# Nanobody variants against a Roadblock/LAMTOR2 domain

How does a binder cover greasy side chains while also satisfying the charges and backbone groups beside them? That is the problem posed by this site on a Roadblock/LAMTOR2 domain-containing protein from Amantichitinum ursilacus, where valine, leucine and phenylalanine lie among arginine and lysine. The binder is a nanobody (VHH). Every structure and outcome here reflects a computed view of the interface, and none is a laboratory measurement.

Target sequence: MATVRQLMQEVIGQLFDRVSETRAALVSTADGMPLVSRFDTETDNNRVSAIFSSLLAVCETASKEINAGACQRAVVCADHANIVMVRIHLKGRVFTLALAFDADLMLGTALRTTTDLAQRIEQALAVAMPA

Starting nanobody: QVQLVETGGGLVQAGGSLRLSCATSGFISGILGEGWYRQAPGKERELVASILLGVSINYADSVKGRFTISRDNAKNTISLEMNSLKPDDTAVYYCNIEDDDPDDPQNWGQGTQVTVSS

Predicted starting complex, target first:
């Protein structure tokens, strides 16, 4: 894989092939800039990325405020979809991963699938060449 | 807008060495990746070497052990040291920076010709 975006796109594509309930995927920087997206419809990637990054940050603040510890994930449960958001930590850089699944996919499966994808992206990006 | 300028290309005998340099200047929002690509006549541009997230170094299988990519942060320079060159390495070599700006995600130099004679 030649670029960070291409590597992320490949891993995301494998998810869409494996889990048919996957409807949307987005990876953004911590500041909310979109890096990779796959949506069913035309979407303002900048706006959506900023919205989800801000939402996850508010969830993290809420966890801190009530002494609940580090926020592991945030979930939006909607009529037709569940959206799961997590951080990806790699090499001192932080990204936001958001996945949307059809609501008929069990939430537990959506949570595990999102965590697994974040780990796959982290592993793929963590490959180091010998010095 | 970032500007990339490649230097160091030329004609060399098989088994020889070249060092390519890429000077970077201008505004960069945040570097995700940087590297060298090459394109031979009639072929698609292919990755030669990359540095991802400043630490993850990757090489095409055809150049492993012969080419070395490095970055000098103080000089904003990306280099490709090419040893044991083969005629199959003949191509135009391009420097690339992957930026986190979605409007200008890929930045390319003009390219430098490398020709390896038998």

Numbering is sequential along each chain and follows no antibody scheme. All changes are in the binder, and each variant is built on and compared with the parent sequence, meaning the best design so far.

## The hydrophobic patch and the target's Arg5

The first variant is p.Leu32Tyr + p.Glu98Asp. In CDR1, Leu32 packs against the target's Val4, Leu35 and Phe95. In CDR3, Glu98 rests on the target's Thr3 and Val4, hydrogen bonds to the backbone of Val4 and Arg5, and forms a salt bridge with Arg5. Bearing these substitutions, the binder is predicted to bind much less strongly. No reliable pose emerges. Tyrosine may crowd the patch, and the shorter aspartate may fall short of its partners.

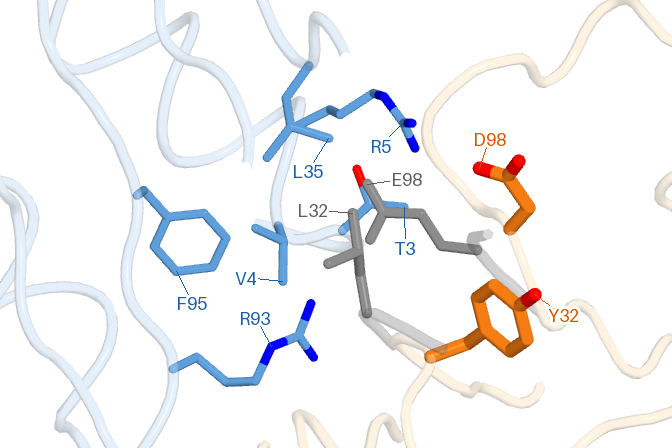
The p.Leu32Tyr + p.Glu98Asp variant is laid onto the parent's pose near target Val4, Arg5, Leu35 and Phe95, with old side chains gray, new ones orange and target residues blue. The close-ups each come from a single predicted structure, whose polar contacts are dashed; the text counts only contacts that most of the models share.

Next, p.Leu53Phe + p.Glu98Asp combines the same shortened acid with a change to CDR2's Leu53, which lies against the target's Val4, Leu90, Lys91 and Leu125. In comparison to the parent sequence, this variant shows a large loss of predicted affinity. Its placement is also uncertain. Asp98 is the shared suspect, although the bulkier ring could do harm of its own.

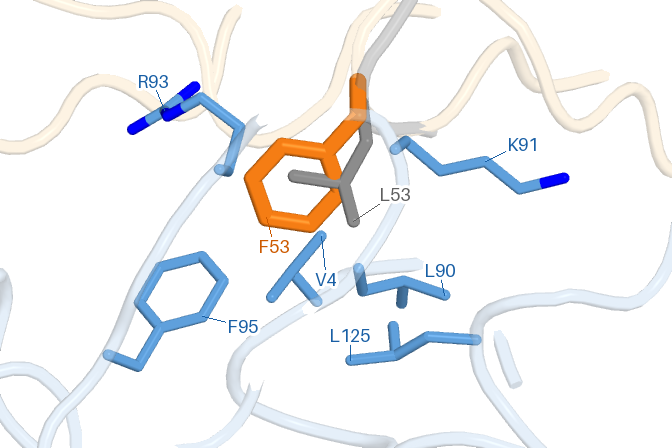
The p.Leu53Phe change is overlaid on the parent's pose beside target Val4, Leu90, Lys91 and Leu125.

## CDR3 and the interface rim

In p.Ile57Pro + p.Asp101Lys, CDR2's Ile57 only grazes the target's Val127, Ala128 and Met129, while CDR3's Asp101 grazes its Arg5. Swap these in and the nanobody ends up a weaker binder in the prediction. It has no dependable pose. Proline may distort CDR2, or lysine may be repelled by the arginine.

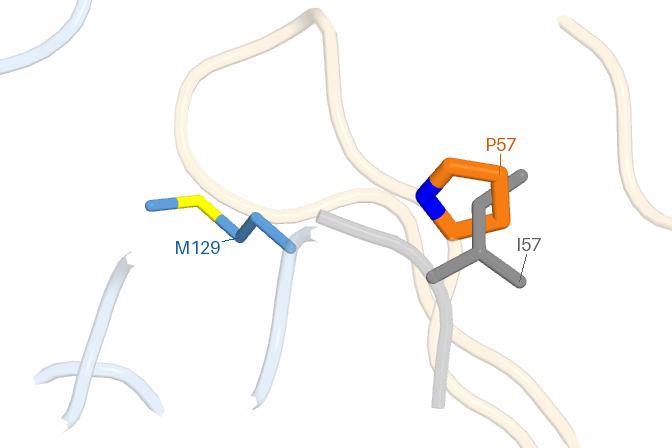
The p.Ile57Pro change is shown with target Met129.

The variant p.Asp101Asn + p.Asp104Gln replaces two CDR3 acids with neutral amides. Asp101 has its light contact with the target's Arg5, and Asp104 has no lasting partner. With both substitutions, the binder is predicted to bind more strongly, and it becomes the parent sequence. Asn101 still grazes Arg5 and Gln104 stays clear of the target, so their contacts do not explain the gain. Less repulsion within this very acidic loop is one possibility.

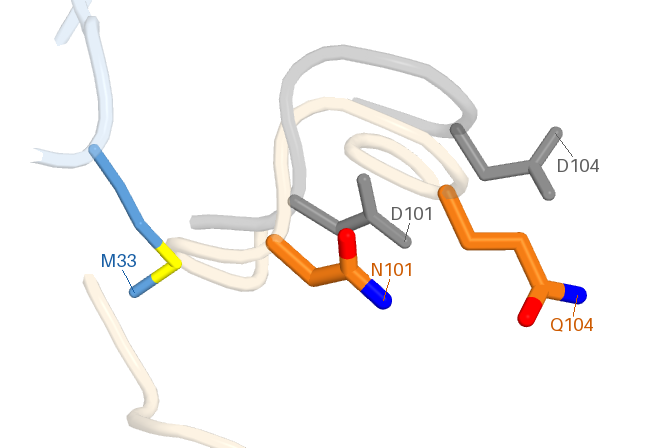
The p.Asp101Asn + p.Asp104Gln changes are shown with target Met33.

The pair p.Asp100Leu + p.Pro105Arg also alters CDR3. In the new parent, Asp100 packs against the target's Thr29 and Met33 and forms a salt bridge with Arg93, while Pro105 brushes Arg5. Relative to that parent, computed affinity falls sharply. The binder cannot be placed with confidence. Leucine cannot make the salt bridge, and arginine would put a positive charge near the target's Arg5, so both changes are plausible causes.

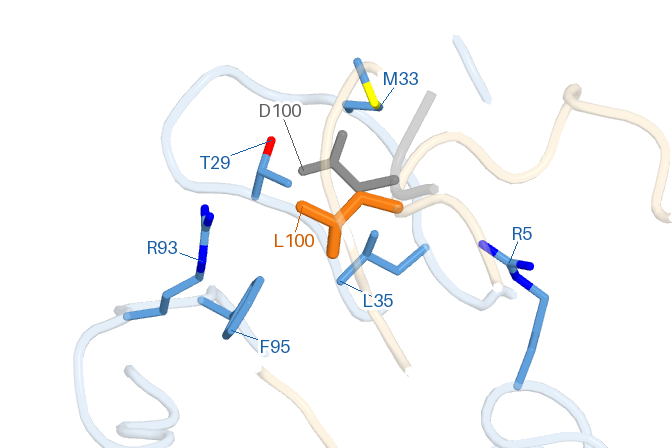
The p.Asp100Leu change is shown among target Arg5, Thr29, Met33 and Arg93.

## CDR1 against the target's strands

In p.Ile31Thr + p.Leu32Arg, Ile31 hydrogen bonds through its backbone to the target's Arg93, and Leu32 covers the patch formed by Val4, Leu35 and Phe95. Make these changes and the result is a far weaker predicted binder. No convincing pose is found. Threonine could in principle keep a backbone bond, so the likelier problem is a positive charge on a nonpolar patch flanked by target arginines.

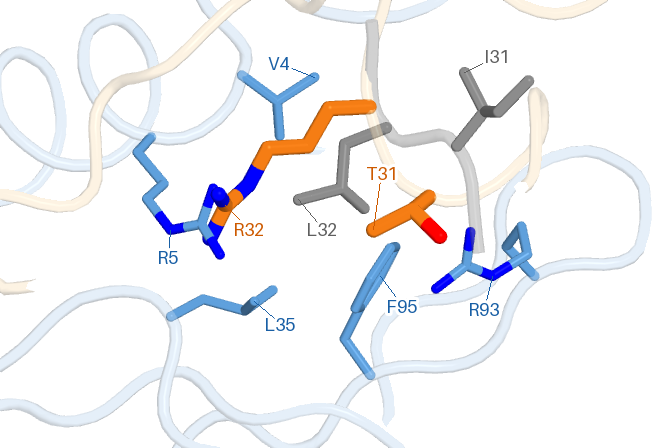
The p.Ile31Thr + p.Leu32Arg variant is laid onto the parent's pose near target Val4, Leu35, Arg93 and Phe95.

The variant p.Leu32Tyr + p.Asp99Asn alters the same leucine along with CDR3's Asp99, whose backbone hydrogen bonds to the target's Arg5. Carrying this pair, the binder is expected to bind far less strongly. Its pose is unresolved. Tyrosine at 32 has now fared badly with Glu98 intact, which suggests a poor fit, though removing the charge of Asp99 may also matter.

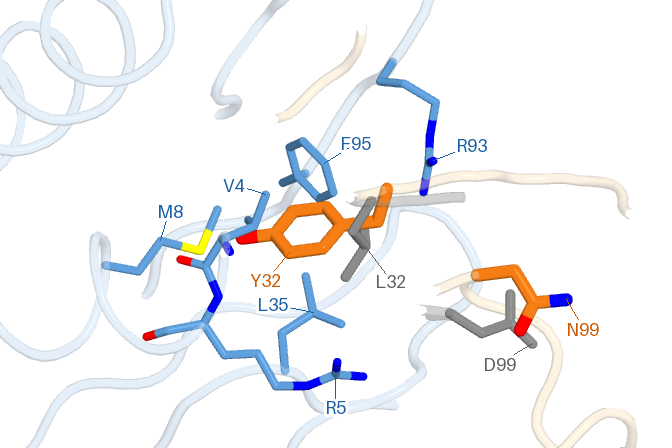
The p.Leu32Tyr + p.Asp99Asn variant is overlaid on the parent's pose near target Val4, Arg5, Leu35 and Phe95.

With p.Leu32Lys + p.Pro102Ser, the leucine on the hydrophobic patch changes together with CDR3's Pro102, which lightly touches the target's Arg5, Met33, Pro34 and Asn46. Against the parent sequence, the variant shows a steep drop in predicted affinity. It finds no settled position. Burying lysine's charge is probably costly, and serine may loosen a loop that proline stiffens.

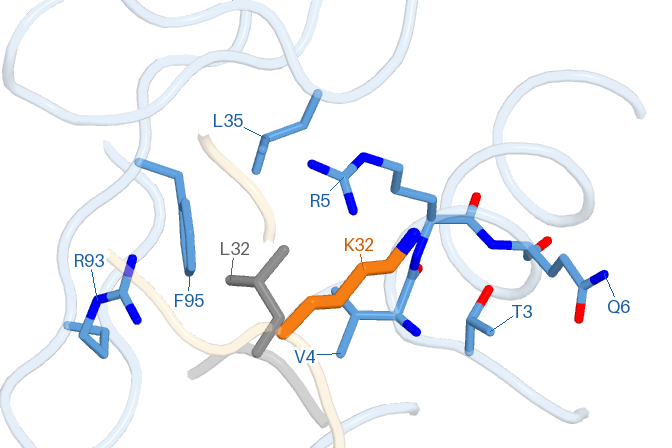
The p.Leu32Lys change is laid onto the parent's pose beside target Val4, Arg5, Leu35 and Phe95.

## CDR2 and the neighboring loops

In p.Val55Pro + p.Gln106Glu, CDR2's Val55 packs against the target's Lys91, and CDR3's Gln106 just reaches its Thr3. Swap in this pair and the nanobody ends up a stronger predicted binder. It becomes the parent sequence, retaining Asn101 and Gln104. Pro55 skims the target's Lys91, Leu125, Ala126 and Val127, while Glu106 makes no steady contact. The binder's Leu53 shifts too, gaining the target's Arg93 and leaving Val4 and Leu125. Proline may hold the CDR2 turn in a useful shape, but its effect cannot be separated from that of the glutamate.

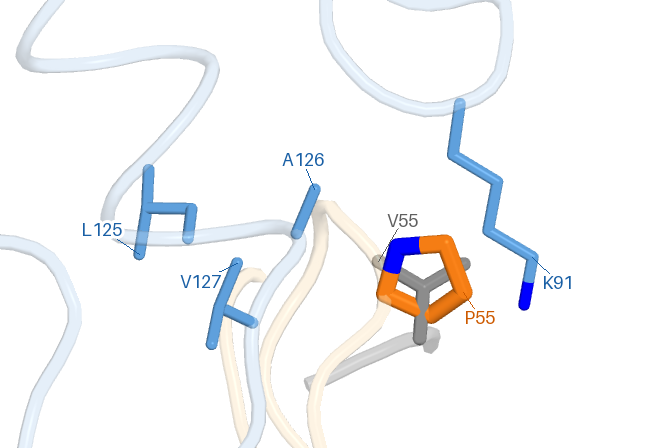
The p.Val55Pro change is shown with target Lys91, Leu125, Ala126 and Val127.

The variant p.Leu32Gln + p.Asp100Glu offers a neutral polar group and a longer acid. Leu32 still sits on the target's Val4, Leu35 and Phe95, and Asp100 touches Thr29 and pairs with Arg93. So substituted, the binder is predicted to bind much more weakly. No trustworthy pose results. The patch offers little to an amide, and glutamate may keep the charge while spoiling the geometry of the salt bridge.

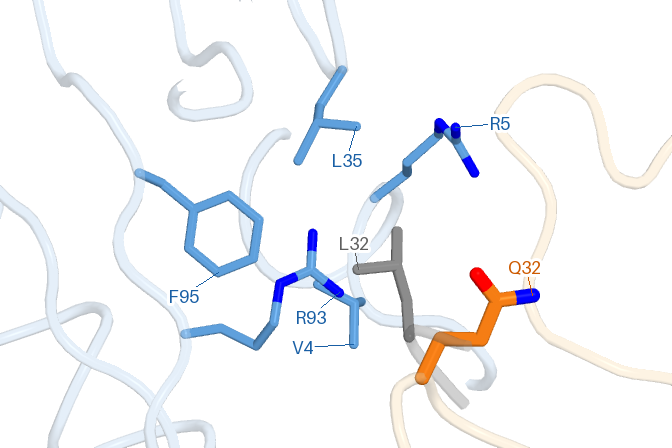
The p.Leu32Gln change is overlaid on the parent's pose near target Val4, Leu35, Arg93 and Phe95.

In p.Ile31Thr + p.Gly54Val, both original residues make only glancing contacts: Ile31 with the target's Arg93, and CDR2's Gly54 with Leu90, Lys91, Leu125 and Ala126. Compared with the parent sequence, the variant suffers a large loss of modelled affinity. Its position is uncertain. Glycine allows backbone angles that a branched residue resists, so valine may strain the turn, although Thr31 could contribute.

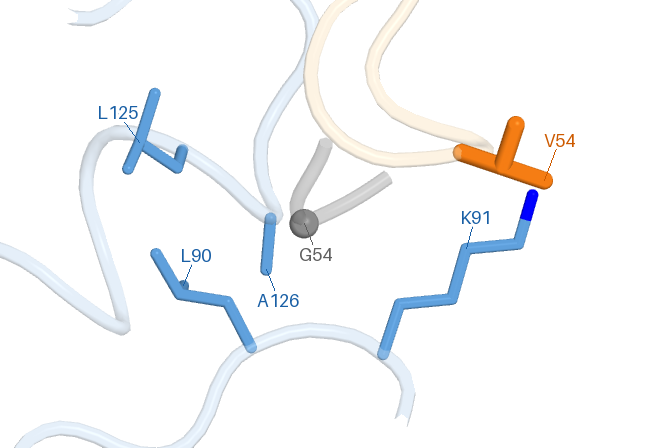
The p.Gly54Val change is laid onto the parent's pose beside target Leu90, Lys91, Leu125 and Ala126.

Both changes in p.Leu52Gln + p.Ser56Thr fall in CDR2. Leu52 packs against the target's Thr3 and Val4, while Ser56 hydrogen bonds to the backbone of Leu125 and rests on Ala126. Introduce them and the nanobody becomes a much weaker binder in the prediction. Gln52 keeps Val4, loses Thr3 and hydrogen bonds to the backbone of Ala2. Thr56 keeps the Leu125 bond but rests on Ala128, and the binder's Leu47 picks up the target's Met1. An added hydrogen bond may not repay the loss of leucine's nonpolar packing, or threonine's methyl may disturb the fit.

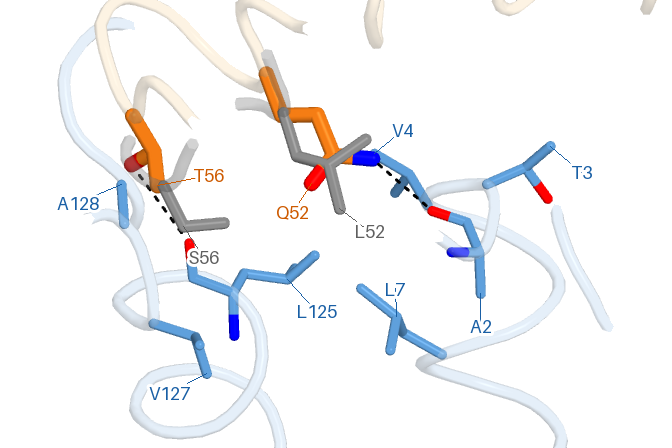
The p.Leu52Gln + p.Ser56Thr changes are shown with target Ala2, Thr3, Val4, Leu125 and Ala128.

The variant p.Ser29Trp + p.Pro105Glu works at the margins, where CDR1's Ser29 brushes the target's Met33 and CDR3's Pro105 brushes Arg5. With these substitutions, the binder is expected to bind less strongly. Neither new residue holds a contact, although the binder's Asn101 gains a backbone hydrogen bond to Arg5. The contacts leave the loss largely unexplained, but CDR3 may miss the rigidity of proline.

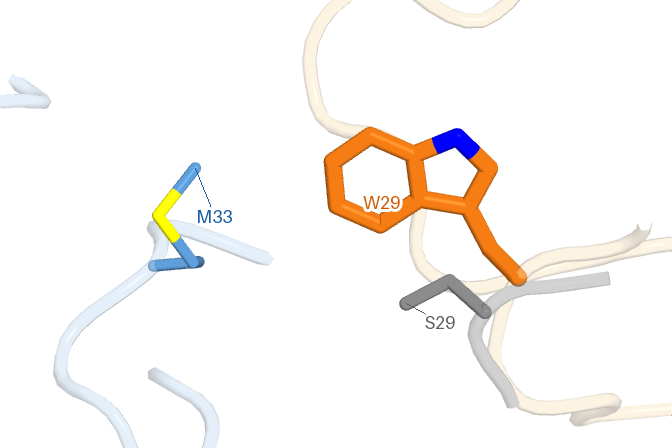
The p.Ser29Trp change is shown with target Met33.

The pair p.Leu52Ala + p.Pro105Asn trims the leucine that lies on the target's Thr3 and Val4 and replaces the proline near Arg5. Next to the parent sequence, predicted affinity is greatly reduced. There is no reliable pose. Alanine probably leaves Val4 poorly covered, in keeping with a need for nonpolar bulk at 52, though the lost proline may share the blame.

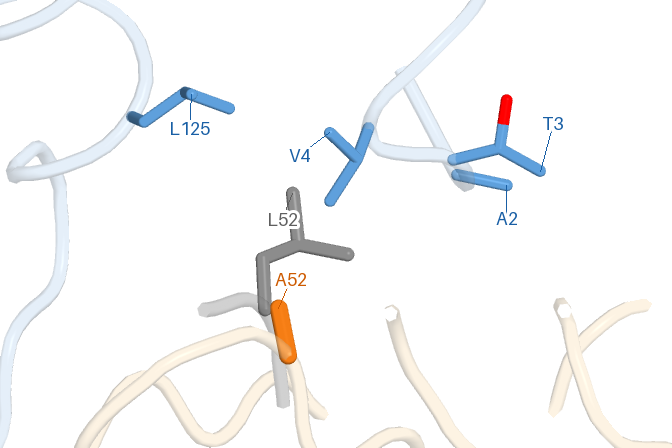
The p.Leu52Ala change is shown with target Ala2, Thr3, Val4 and Leu125.

In p.Ser56Tyr + p.Tyr59Arg, Ser56 has its hydrogen bond to the target's Leu125 backbone and its contact with Ala126, while CDR2's Tyr59 grazes Pro130 and Ala131. Swap these in and the computed result is a far weaker binder. Tyr56 packs against the target's Lys91, Leu125 and Ala126 but lacks the hydrogen bond. Arg59 has no steady partner, and the binder's Leu53 regains the target's Val4. Extra packing does not seem to replace serine's compact fit, though the change at 59 may also cost something.

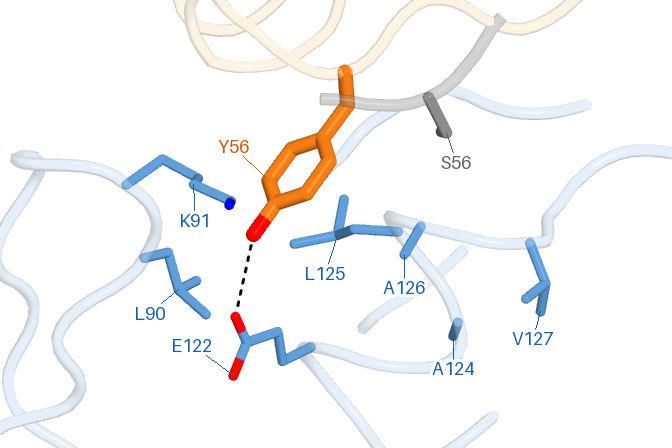
The p.Ser56Tyr change is shown with target Lys91, Leu125 and Ala126.

The variant p.Ile31Phe + p.Asp100Ala alters two neighbors of the target's Arg93. Ile31 touches it lightly, and Asp100 forms a salt bridge with it while resting on Thr29. Bearing both changes, the binder is predicted to bind much less strongly. Its placement is unresolved. Alanine removes the salt bridge, and phenylalanine may crowd the same spot.

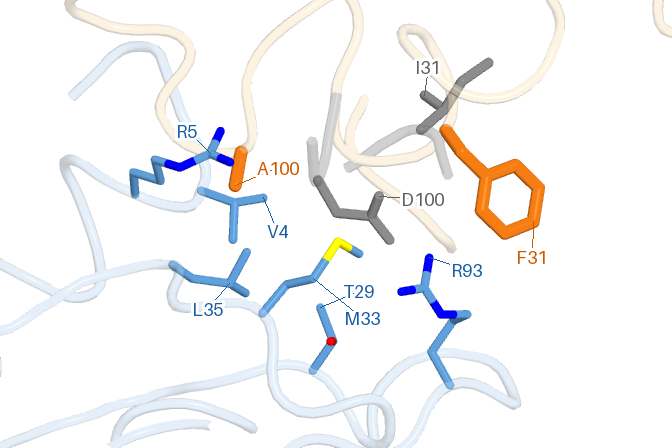
The p.Ile31Phe + p.Asp100Ala variant is laid onto the parent's pose near target Thr29, Met33, Leu35 and Arg93.

In p.Ser50Gly + p.Pro55Leu, CDR2's Ser50 just touches the target's Ala2, and Pro55 skims Lys91, Leu125, Ala126 and Val127. In comparison to the parent sequence, the variant shows a large loss of predicted affinity. Gly50 makes no lasting contact, Leu55 packs against Lys91 much as valine did, and the binder's Leu53 loses the target's Arg93. This fits the idea that proline helps position CDR2, although glycine may loosen the loop independently.

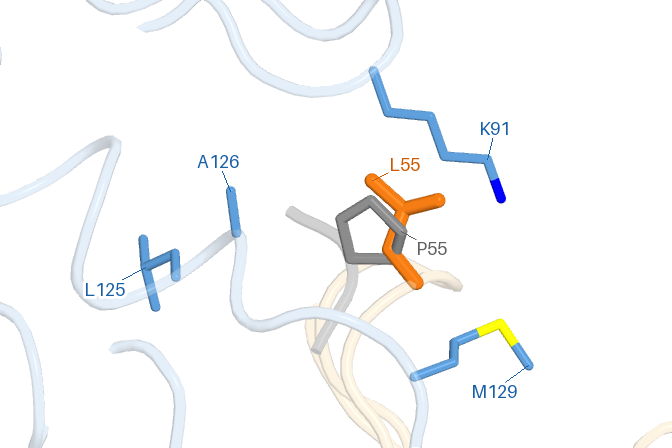
The p.Pro55Leu change is shown with target Lys91, Leu125, Ala126 and Met129.

## What the target wants

The best design carries p.Val55Pro + p.Asp101Asn + p.Asp104Gln + p.Gln106Glu. It is predicted to bind far more strongly than the starting nanobody, and its modelled interface is moderately confident.

Final nanobody: QVQLVETGGGLVQAGGSLRLSCATSGFISGILGEGWYRQAPGKERELVASILLGPSINYADSVKGRFTISRDNAKNTISLEMNSLKPDDTAVYYCNIEDDNPDQPENWGQGTQVTVSS

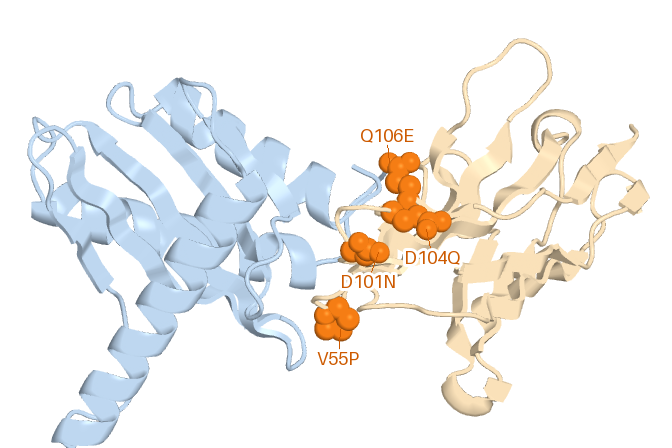
The whole final complex is shown with the target pale blue, the binder pale orange and the side chains that differ from the start as orange spheres.

Because every variant changes two positions, each single-residue preference is an inference. The predictions favor a nonpolar center built from three binder leucines: Leu32 on the target's Val4, Leu35 and Phe95, Leu52 on Thr3 and Val4, and Leu53 on Leu90, Lys91, Arg93 and Phe95. At the edges, the binder's Leu47 rests on the target's Ala131, and its Pro102 on Met33 and Pro34.

Around that center, they favor polar groups of particular lengths. Glutamate at 98 reaches the target's Arg5 and the backbone of Val4 and Arg5, supported by the backbone of the binder's Asp99. Aspartate at 100 pairs with the target's Arg93, and a small serine at 56 bonds to the backbone of its Leu125. The gains come from residues with little direct contact: amides at 101 and 104, and proline at 55 together with glutamate at 106.

The predictions argue against aromatic, polar or charged replacements for Leu32, a smaller or polar residue at 52, and resizing or removing the acids at 98 and 100. They also favor leaving Ile31, Gly54 and Pro105 in place, and keeping new positive charges away from the target's arginines.